Researcher: The target is the bacterial UPF0235 protein HT051_01075: MLAVRLTPKSSRDGVDGAELHGEETYLKARVRALPSEGAANKALEKLIAKWLRVPGSSVSVAQGGKSRLKQVKIDGDPEELASKIEALLAS

The starting design is an 86-residue minibinder: MEEEEEEEDDLEEYEVNLKLFNKNLRRLKEKKKGGKKPSQEDYINYILAKYILKRMLRKLRKSGKGKKSLIKRLKKYLKKLRAALQ

The two are predicted to dock like this:
Amino acid sequence: MLAVRLTPKSSRDGVDGAELHGEETYLKARVRALPSEGAANKALEKLIAKWLRVPGSSVSVAQGGKSRLKQVKIDGDPEELASKIEALLAS
Amino acid sequence: MEEEEEEEDDLEEYEVNLKLFNKNLRRLKEKKKGGKKPSQEDYINYILAKYILKRMLRKLRKSGKGKKSLIKRLKKYLKKLRAALQ
């Protein structure tokens, strides 16, 4: 599971890095989609799949509903996905 | 002094992130010691925490203040985290 803090109704889609919230770390993401549960979640799934260059079917919002704090399931090798995320955040 | 207050705010945020880093490191070490493979979530949490600390280190260096002790401690912790994941 990848914890994401999502900002909907944004001027652009993108990943803005990571932040600390309480005792948890979150990936920061924004989407143009409205905050409705289906639209924002679908847009986030597409954004993450595109960002990681993985199939859309391998990315799903597992928890969060209408909350801006999402848990995103990503199928694949844990070490490979983490390495991709590290490289993308470093650029 | 106004600069001193700004520096204390940066130091406090930095120490919170460092405590979180140590918590994540401790969790990874315990899983390795117990023969458990770290999960995808464990690796991701470590990577995000590392990113946050590196960003804070960049802020400290840009401030131009003599935070050499804090920077040295961060570099030491990052080295320990890399070793724990190997």

Where do they meet?

Modeller: The binder's second helix lies across a largely hydrophobic target surface formed by strand residues Leu2, Ala18 and Tyr26 and helical residues Ala82, Ile85 and Leu89. Its first helix covers target Leu20, and target Glu23, Glu79 and Glu86 line the edges. All structures and binding changes here are computational predictions, not observations.

Researcher: What happens with leucine in place of Gln40, threonine in place of Tyr43, tyrosine in place of Asn45 and phenylalanine in place of Ile47, all in the second helix?

Modeller: The calculation strongly disfavors this step. No reliable pose emerges. Losing hydrogen bonds from Gln40 to the target backbone and from Tyr43 to target Glu79 may contribute.

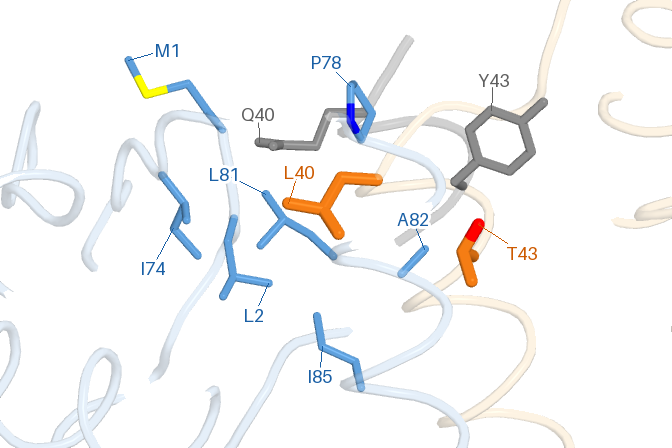
Leucine in place of Gln40 and threonine in place of Tyr43 near target Met1 and Pro78, with old side chains gray, new ones orange and target residues blue. In every panel, a dashed line is a polar contact in that particular model; the text goes by what most predictions agree on, which may be fewer bonds.

Researcher: And serine in place of Val16, histidine in place of Leu20, and tyrosine in place of both Ile47 and Leu48?

Modeller: That underperforms badly in silico, with no dependable placement. Ile47 originally rests on target Ile85, and Leu48 on target Ala18 and Tyr26. Tyrosines may be too bulky there.

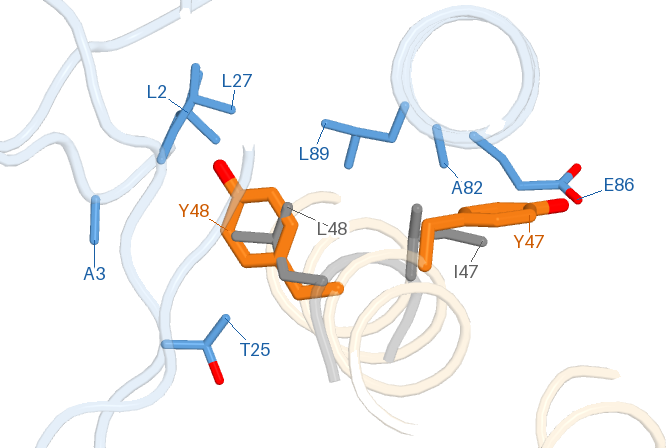
Tyrosine in place of Leu48 and Ile47, near target Thr25, Leu27 and Glu86.

Researcher: Asparagine in place of Gln40, alone?

Modeller: It is predicted to impair binding. Gln40 hydrogen-bonds to the backbone of target Met1 and Ile74. Asparagine may position its amide poorly, though the pose is too uncertain to tell.

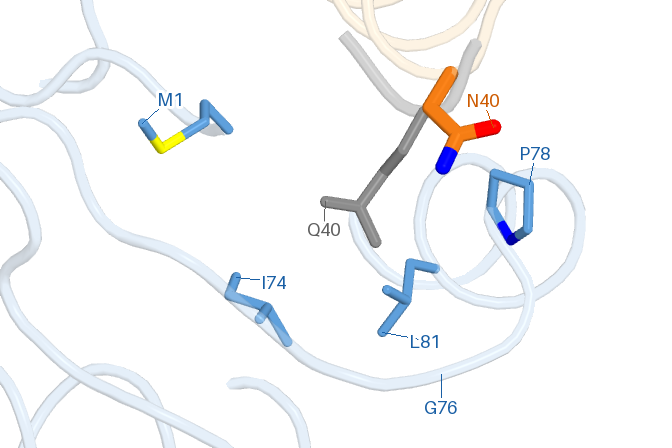
Asparagine in place of Gln40, near target Met1, Ile74 and Pro78.

Researcher: Phenylalanine in place of Lys23, valine in place of Ile44, and lysine in place of both Leu48 and Arg55?

Modeller: The predicted effect is strongly negative, and the docking is unresolved. Phenylalanine cannot keep the salt bridge to target Glu23, and Lys48 would probably bury a charge in hydrophobic surroundings.

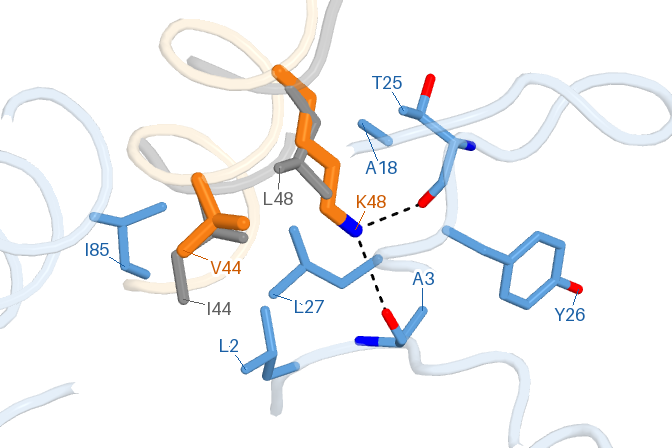
Lysine in place of Leu48 and valine in place of Ile44, near target Leu2, Tyr26 and Ile85.

Researcher: Tyrosine in place of Asn17, valine in place of Leu48, serine in place of Tyr51 and threonine in place of Ile52?

Modeller: By the model, this is far less likely to bind. No trustworthy complex forms. The original residues at 48, 51 and 52 surround target Ala18, and smaller side chains plausibly leave that strand uncovered.

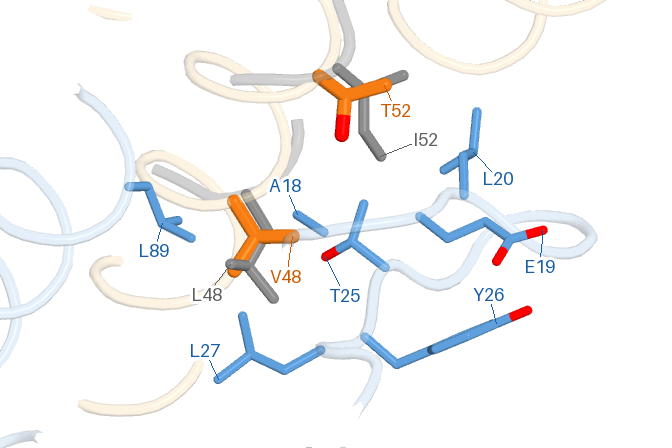
Valine in place of Leu48 and threonine in place of Ile52, near target Ala18, Leu20 and Thr25.

Researcher: Asparagine in place of Val16, serine in place of Leu20, aspartate in place of Glu41 and phenylalanine in place of Ile44?

Modeller: This outperforms the start in silico and becomes the template, the design that further changes build on. Phe44 keeps isoleucine's contacts with target Leu2 and Ile85 and adds Met1, Leu81 and Ala82, suggesting that the ring fills a hydrophobic hollow better. Asp41 hydrogen-bonds to the backbone of target Met1, which glutamate only grazes, and Leu48 reaches target Leu27. Positions 16 and 20 lose packing against target Leu20. No single change can take the credit.

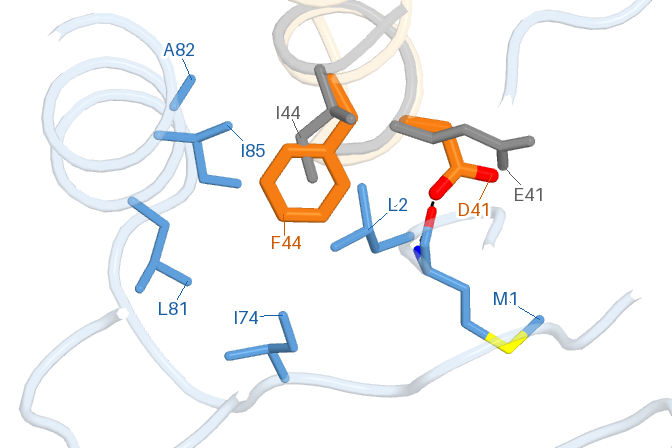
Phenylalanine in place of Ile44 and aspartate in place of Glu41, near target Met1, Leu81 and Ile85.

Researcher: Arginine in place of Lys32 and valine in place of Ile47?

Modeller: The calculation favors the pair, so both enter the template. Position 32, in the first helix, has no lasting target contact either way, and valine meets target Ala82, Ile85 and Glu86 just as isoleucine does. The contacts don't explain the gain.

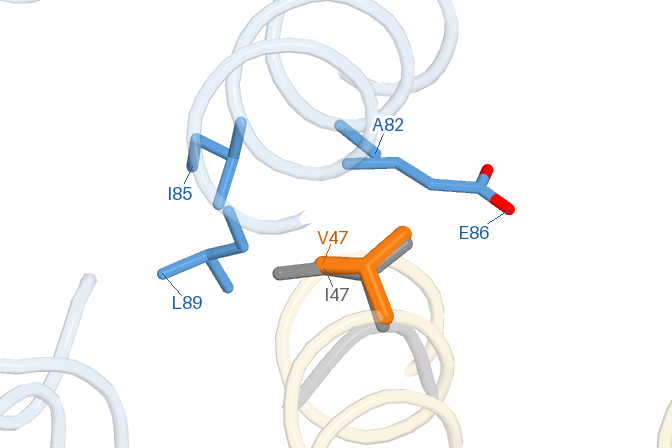
Valine in place of Ile47, near target Ala82, Ile85 and Glu86.

Researcher: Phenylalanine in place of Asn24 and threonine in place of Ile52?

Modeller: That underperforms the template in silico. Asn24's hydrogen bond to the target Glu23 backbone disappears, as does Arg27's salt bridge to that residue. The smaller, more polar Thr52 keeps target Ala18 but releases Glu19, Leu20 and Thr25. A new backbone hydrogen bond from binder Ser20 apparently cannot compensate.

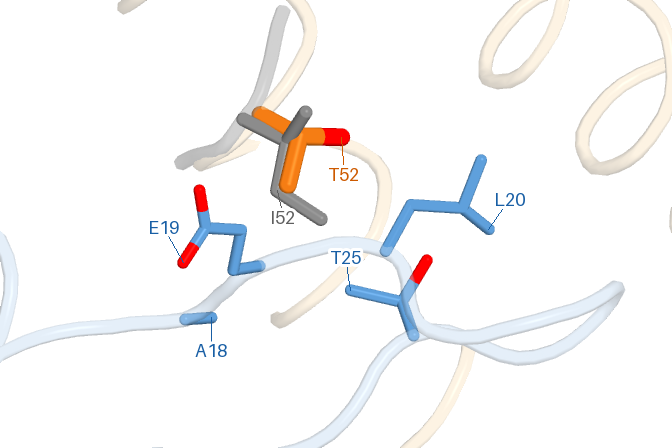
Threonine in place of Ile52, near target Ala18, Glu19, Leu20 and Thr25.

Researcher: Leucine in place of Asn17, in the first helix?

Modeller: It is predicted to improve binding and joins the template. Both side chains touch target Leu20, but leucine is presumably the better hydrophobic partner. Neighbours also shift: binder Lys19 and Ser20 engage target Glu23, binder Asn24 lets go of it, and Lys23 moves its salt bridge to target Glu24.

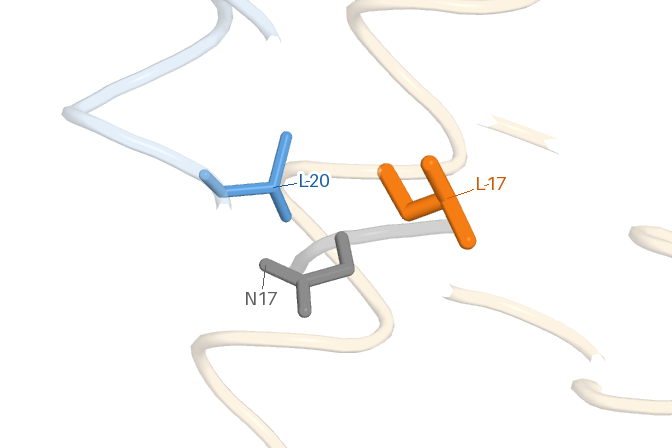
Leucine in place of Asn17, beside target Leu20.

Researcher: Methionine in place of Lys19, arginine in place of Tyr43, isoleucine in place of Val47 and tyrosine in place of Arg55?

Modeller: The calculation heavily disfavors these. Arg43 gains a salt bridge to target Glu79 but loses tyrosine's contact with target Pro78. Met19 leaves target Glu23, Tyr55 loses the hydrogen bond to target Ala18's backbone, and Ile52 slips off target Leu20. Ile47 keeps valine's partners. The losses may add up.

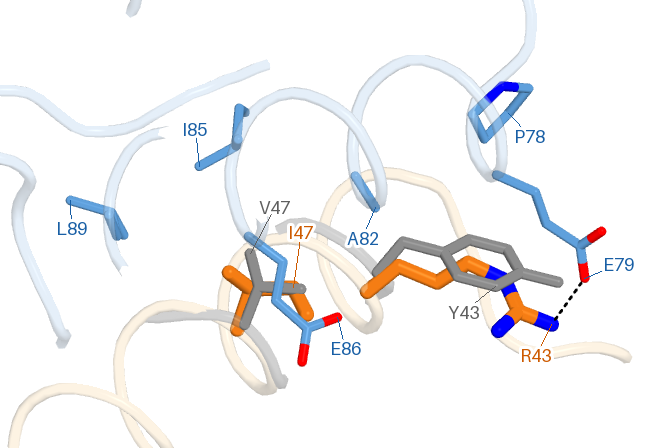
Isoleucine in place of Val47 and arginine in place of Tyr43, near target Pro78, Glu79 and Ile85.

Researcher: Valine in place of Glu3, arginine in place of Lys23, lysine in place of Arg32 and glutamine in place of Arg55?

Modeller: The predicted effect is about neutral, so the template stays. Arg23 pairs with target Glu23 as well as Glu24, while Gln55 loses the bond to target Ala18. Positions 3 and 32 remain off the interface.

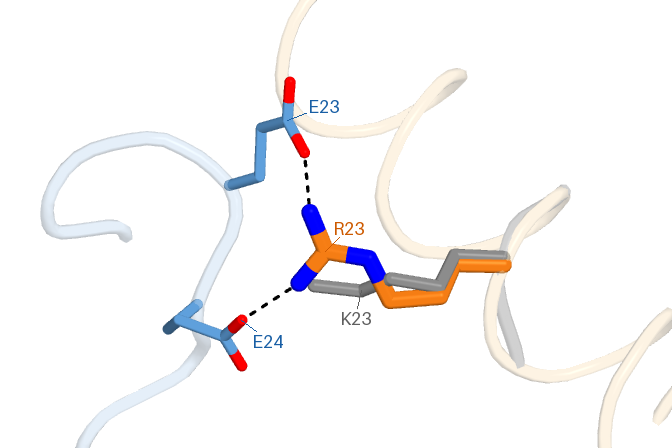
Arginine in place of Lys23, near target Glu23 and Glu24.

Researcher: And arginine in place of Lys23 by itself?

Modeller: It ties with the template in silico and isn't kept. It adds a salt bridge and a backbone hydrogen bond with target Glu23, but water may compete for such bonds at the edge.

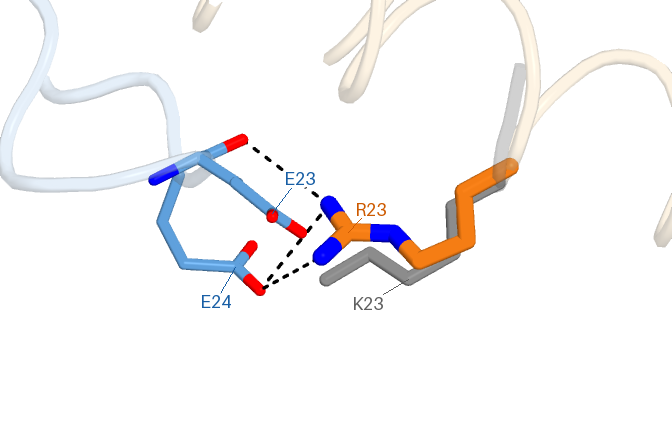
Arginine in place of Lys23, beside target Glu23 and Glu24.

Researcher: Asparagine in place of Gln40, threonine in place of Asn45, and lysine in place of both Ala49 and Tyr51?

Modeller: This step is predicted to impair binding greatly. Asn40 still touches target Pro78 but loses glutamine's backbone hydrogen bonds. Lys51 bonds to target Leu89's backbone, yet lacks the ring's contact with target Gly17. Lys49 settles against target Thr25, which position 45 still only brushes. The losses at 40 and 51 are plausible causes.

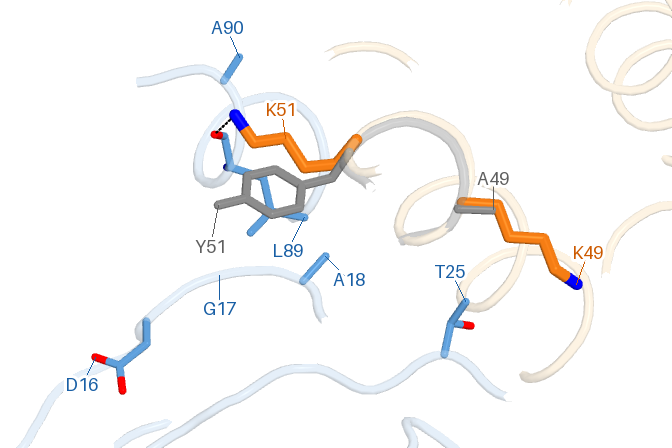
Lysine in place of Tyr51 and Ala49, near target Gly17, Thr25 and Leu89.

Researcher: Serine in place of Gln40?

Modeller: The calculation has no real preference, and glutamine stays. Serine keeps the bond to target Met1 and contact with Pro78, though the Ile74 bond and binder Asp41's packing on Met1 go. Shortness alone therefore seems not to explain asparagine's result; bonding to Met1 may matter more.

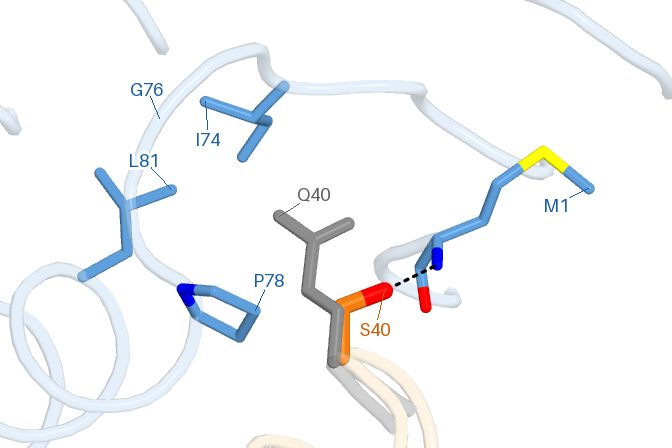
Serine in place of Gln40, near target Met1, Ile74 and Pro78.

Researcher: Glutamine in place of Ser20?

Modeller: By the model, it is about as likely to bind, so serine remains. A hydrogen bond to target Glu23's backbone gives way to packing against target Glu23 and Thr25, perhaps an even trade.

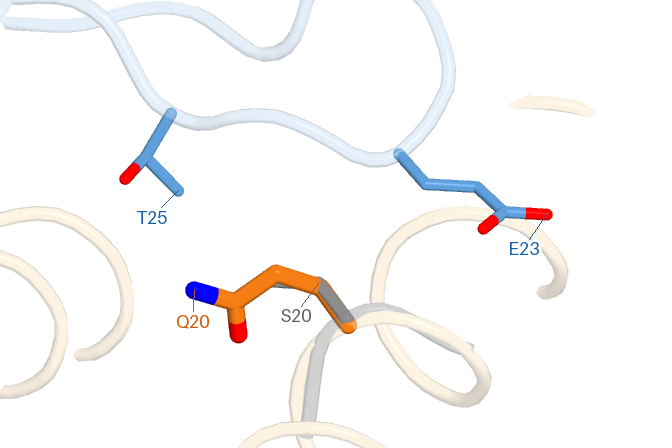
Glutamine in place of Ser20, near target Glu23 and Thr25.

Researcher: Arginine in place of Asn45?

Modeller: Predicted binding hardly moves, and the template stands. Either residue only skims target Thr25. Binder Arg55 loses its bond to target Ala18, suggesting that bond is dispensable.

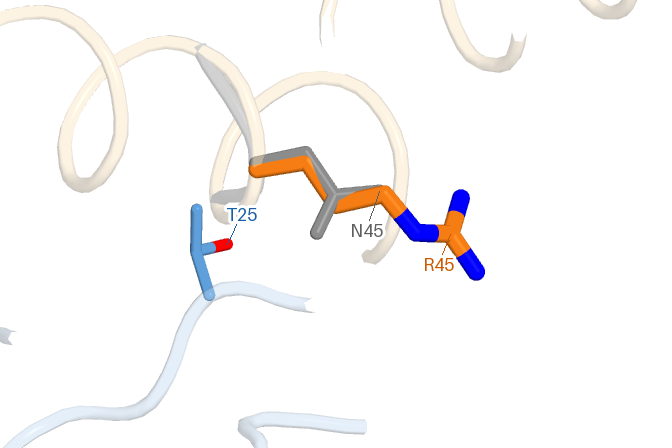
Arginine in place of Asn45, beside target Thr25.

Researcher: Glutamine in place of Asn16?

Modeller: It performs much like the template in silico and isn't adopted. Asparagine sits against target Gly22, while glutamine lightly brushes target Leu20, Gly22 and Glu23. Neither appears to be an anchor.

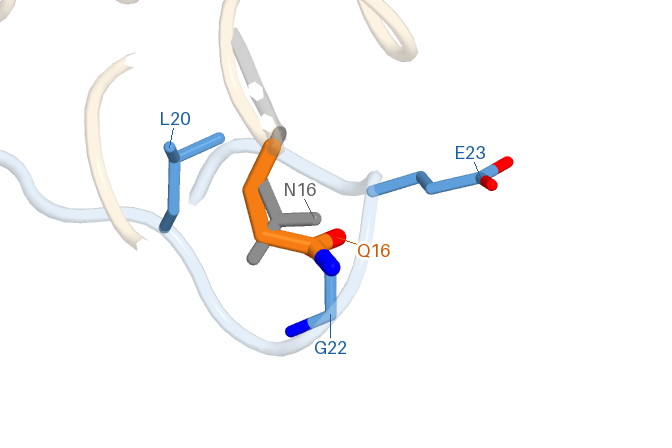
Glutamine in place of Asn16, near target Leu20, Gly22 and Glu23.

Researcher: Which design is best overall?

Modeller: The template carrying Asn16, Leu17, Ser20, Arg32, Asp41, Phe44 and Val47, which far outperforms the start in silico and has a confidently predicted interface: MEEEEEEEDDLEEYENLLKSFNKNLRRLKEKRKGGKKPSQDDYFNYVLAKYILKRMLRKLRKSGKGKKSLIKRLKKYLKKLRAALQ

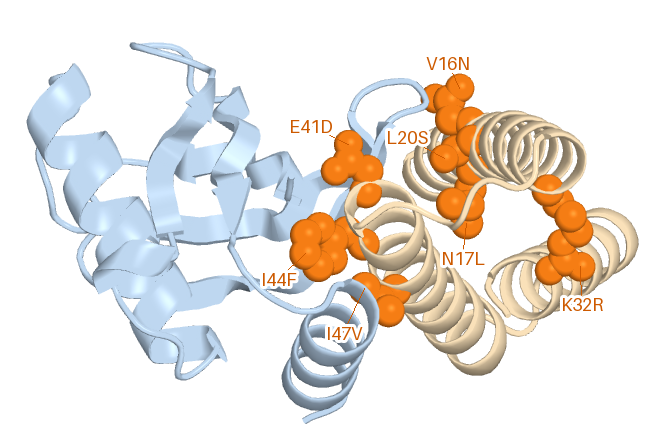
The final complex, with the target pale blue, the binder pale orange and side chains that differ from the start as orange spheres.

Researcher: What does this target want from a binder?

Modeller: The predictions favor a hydrophobic face on the second helix: aromatic Phe44 between target Leu2 and Ile85, compact Val47 beside it, and Leu48, Tyr51 and Ile52 around target Ala18. That evidence comes from grouped changes, whereas Leu17 against target Leu20 is favored on its own.

Around this core, they favor polar residues at binder positions 40 and 41 that bond to target Met1's backbone, with lysine or arginine at 23 facing the target's glutamates. Binder positions 16, 20 and 45 tolerate the polar alternatives tried singly. The predictions argue against asparagine at 40, and against combinations that shrink, charge or enlarge Leu48, remove the rings at 43 or 51, or put threonine at 52.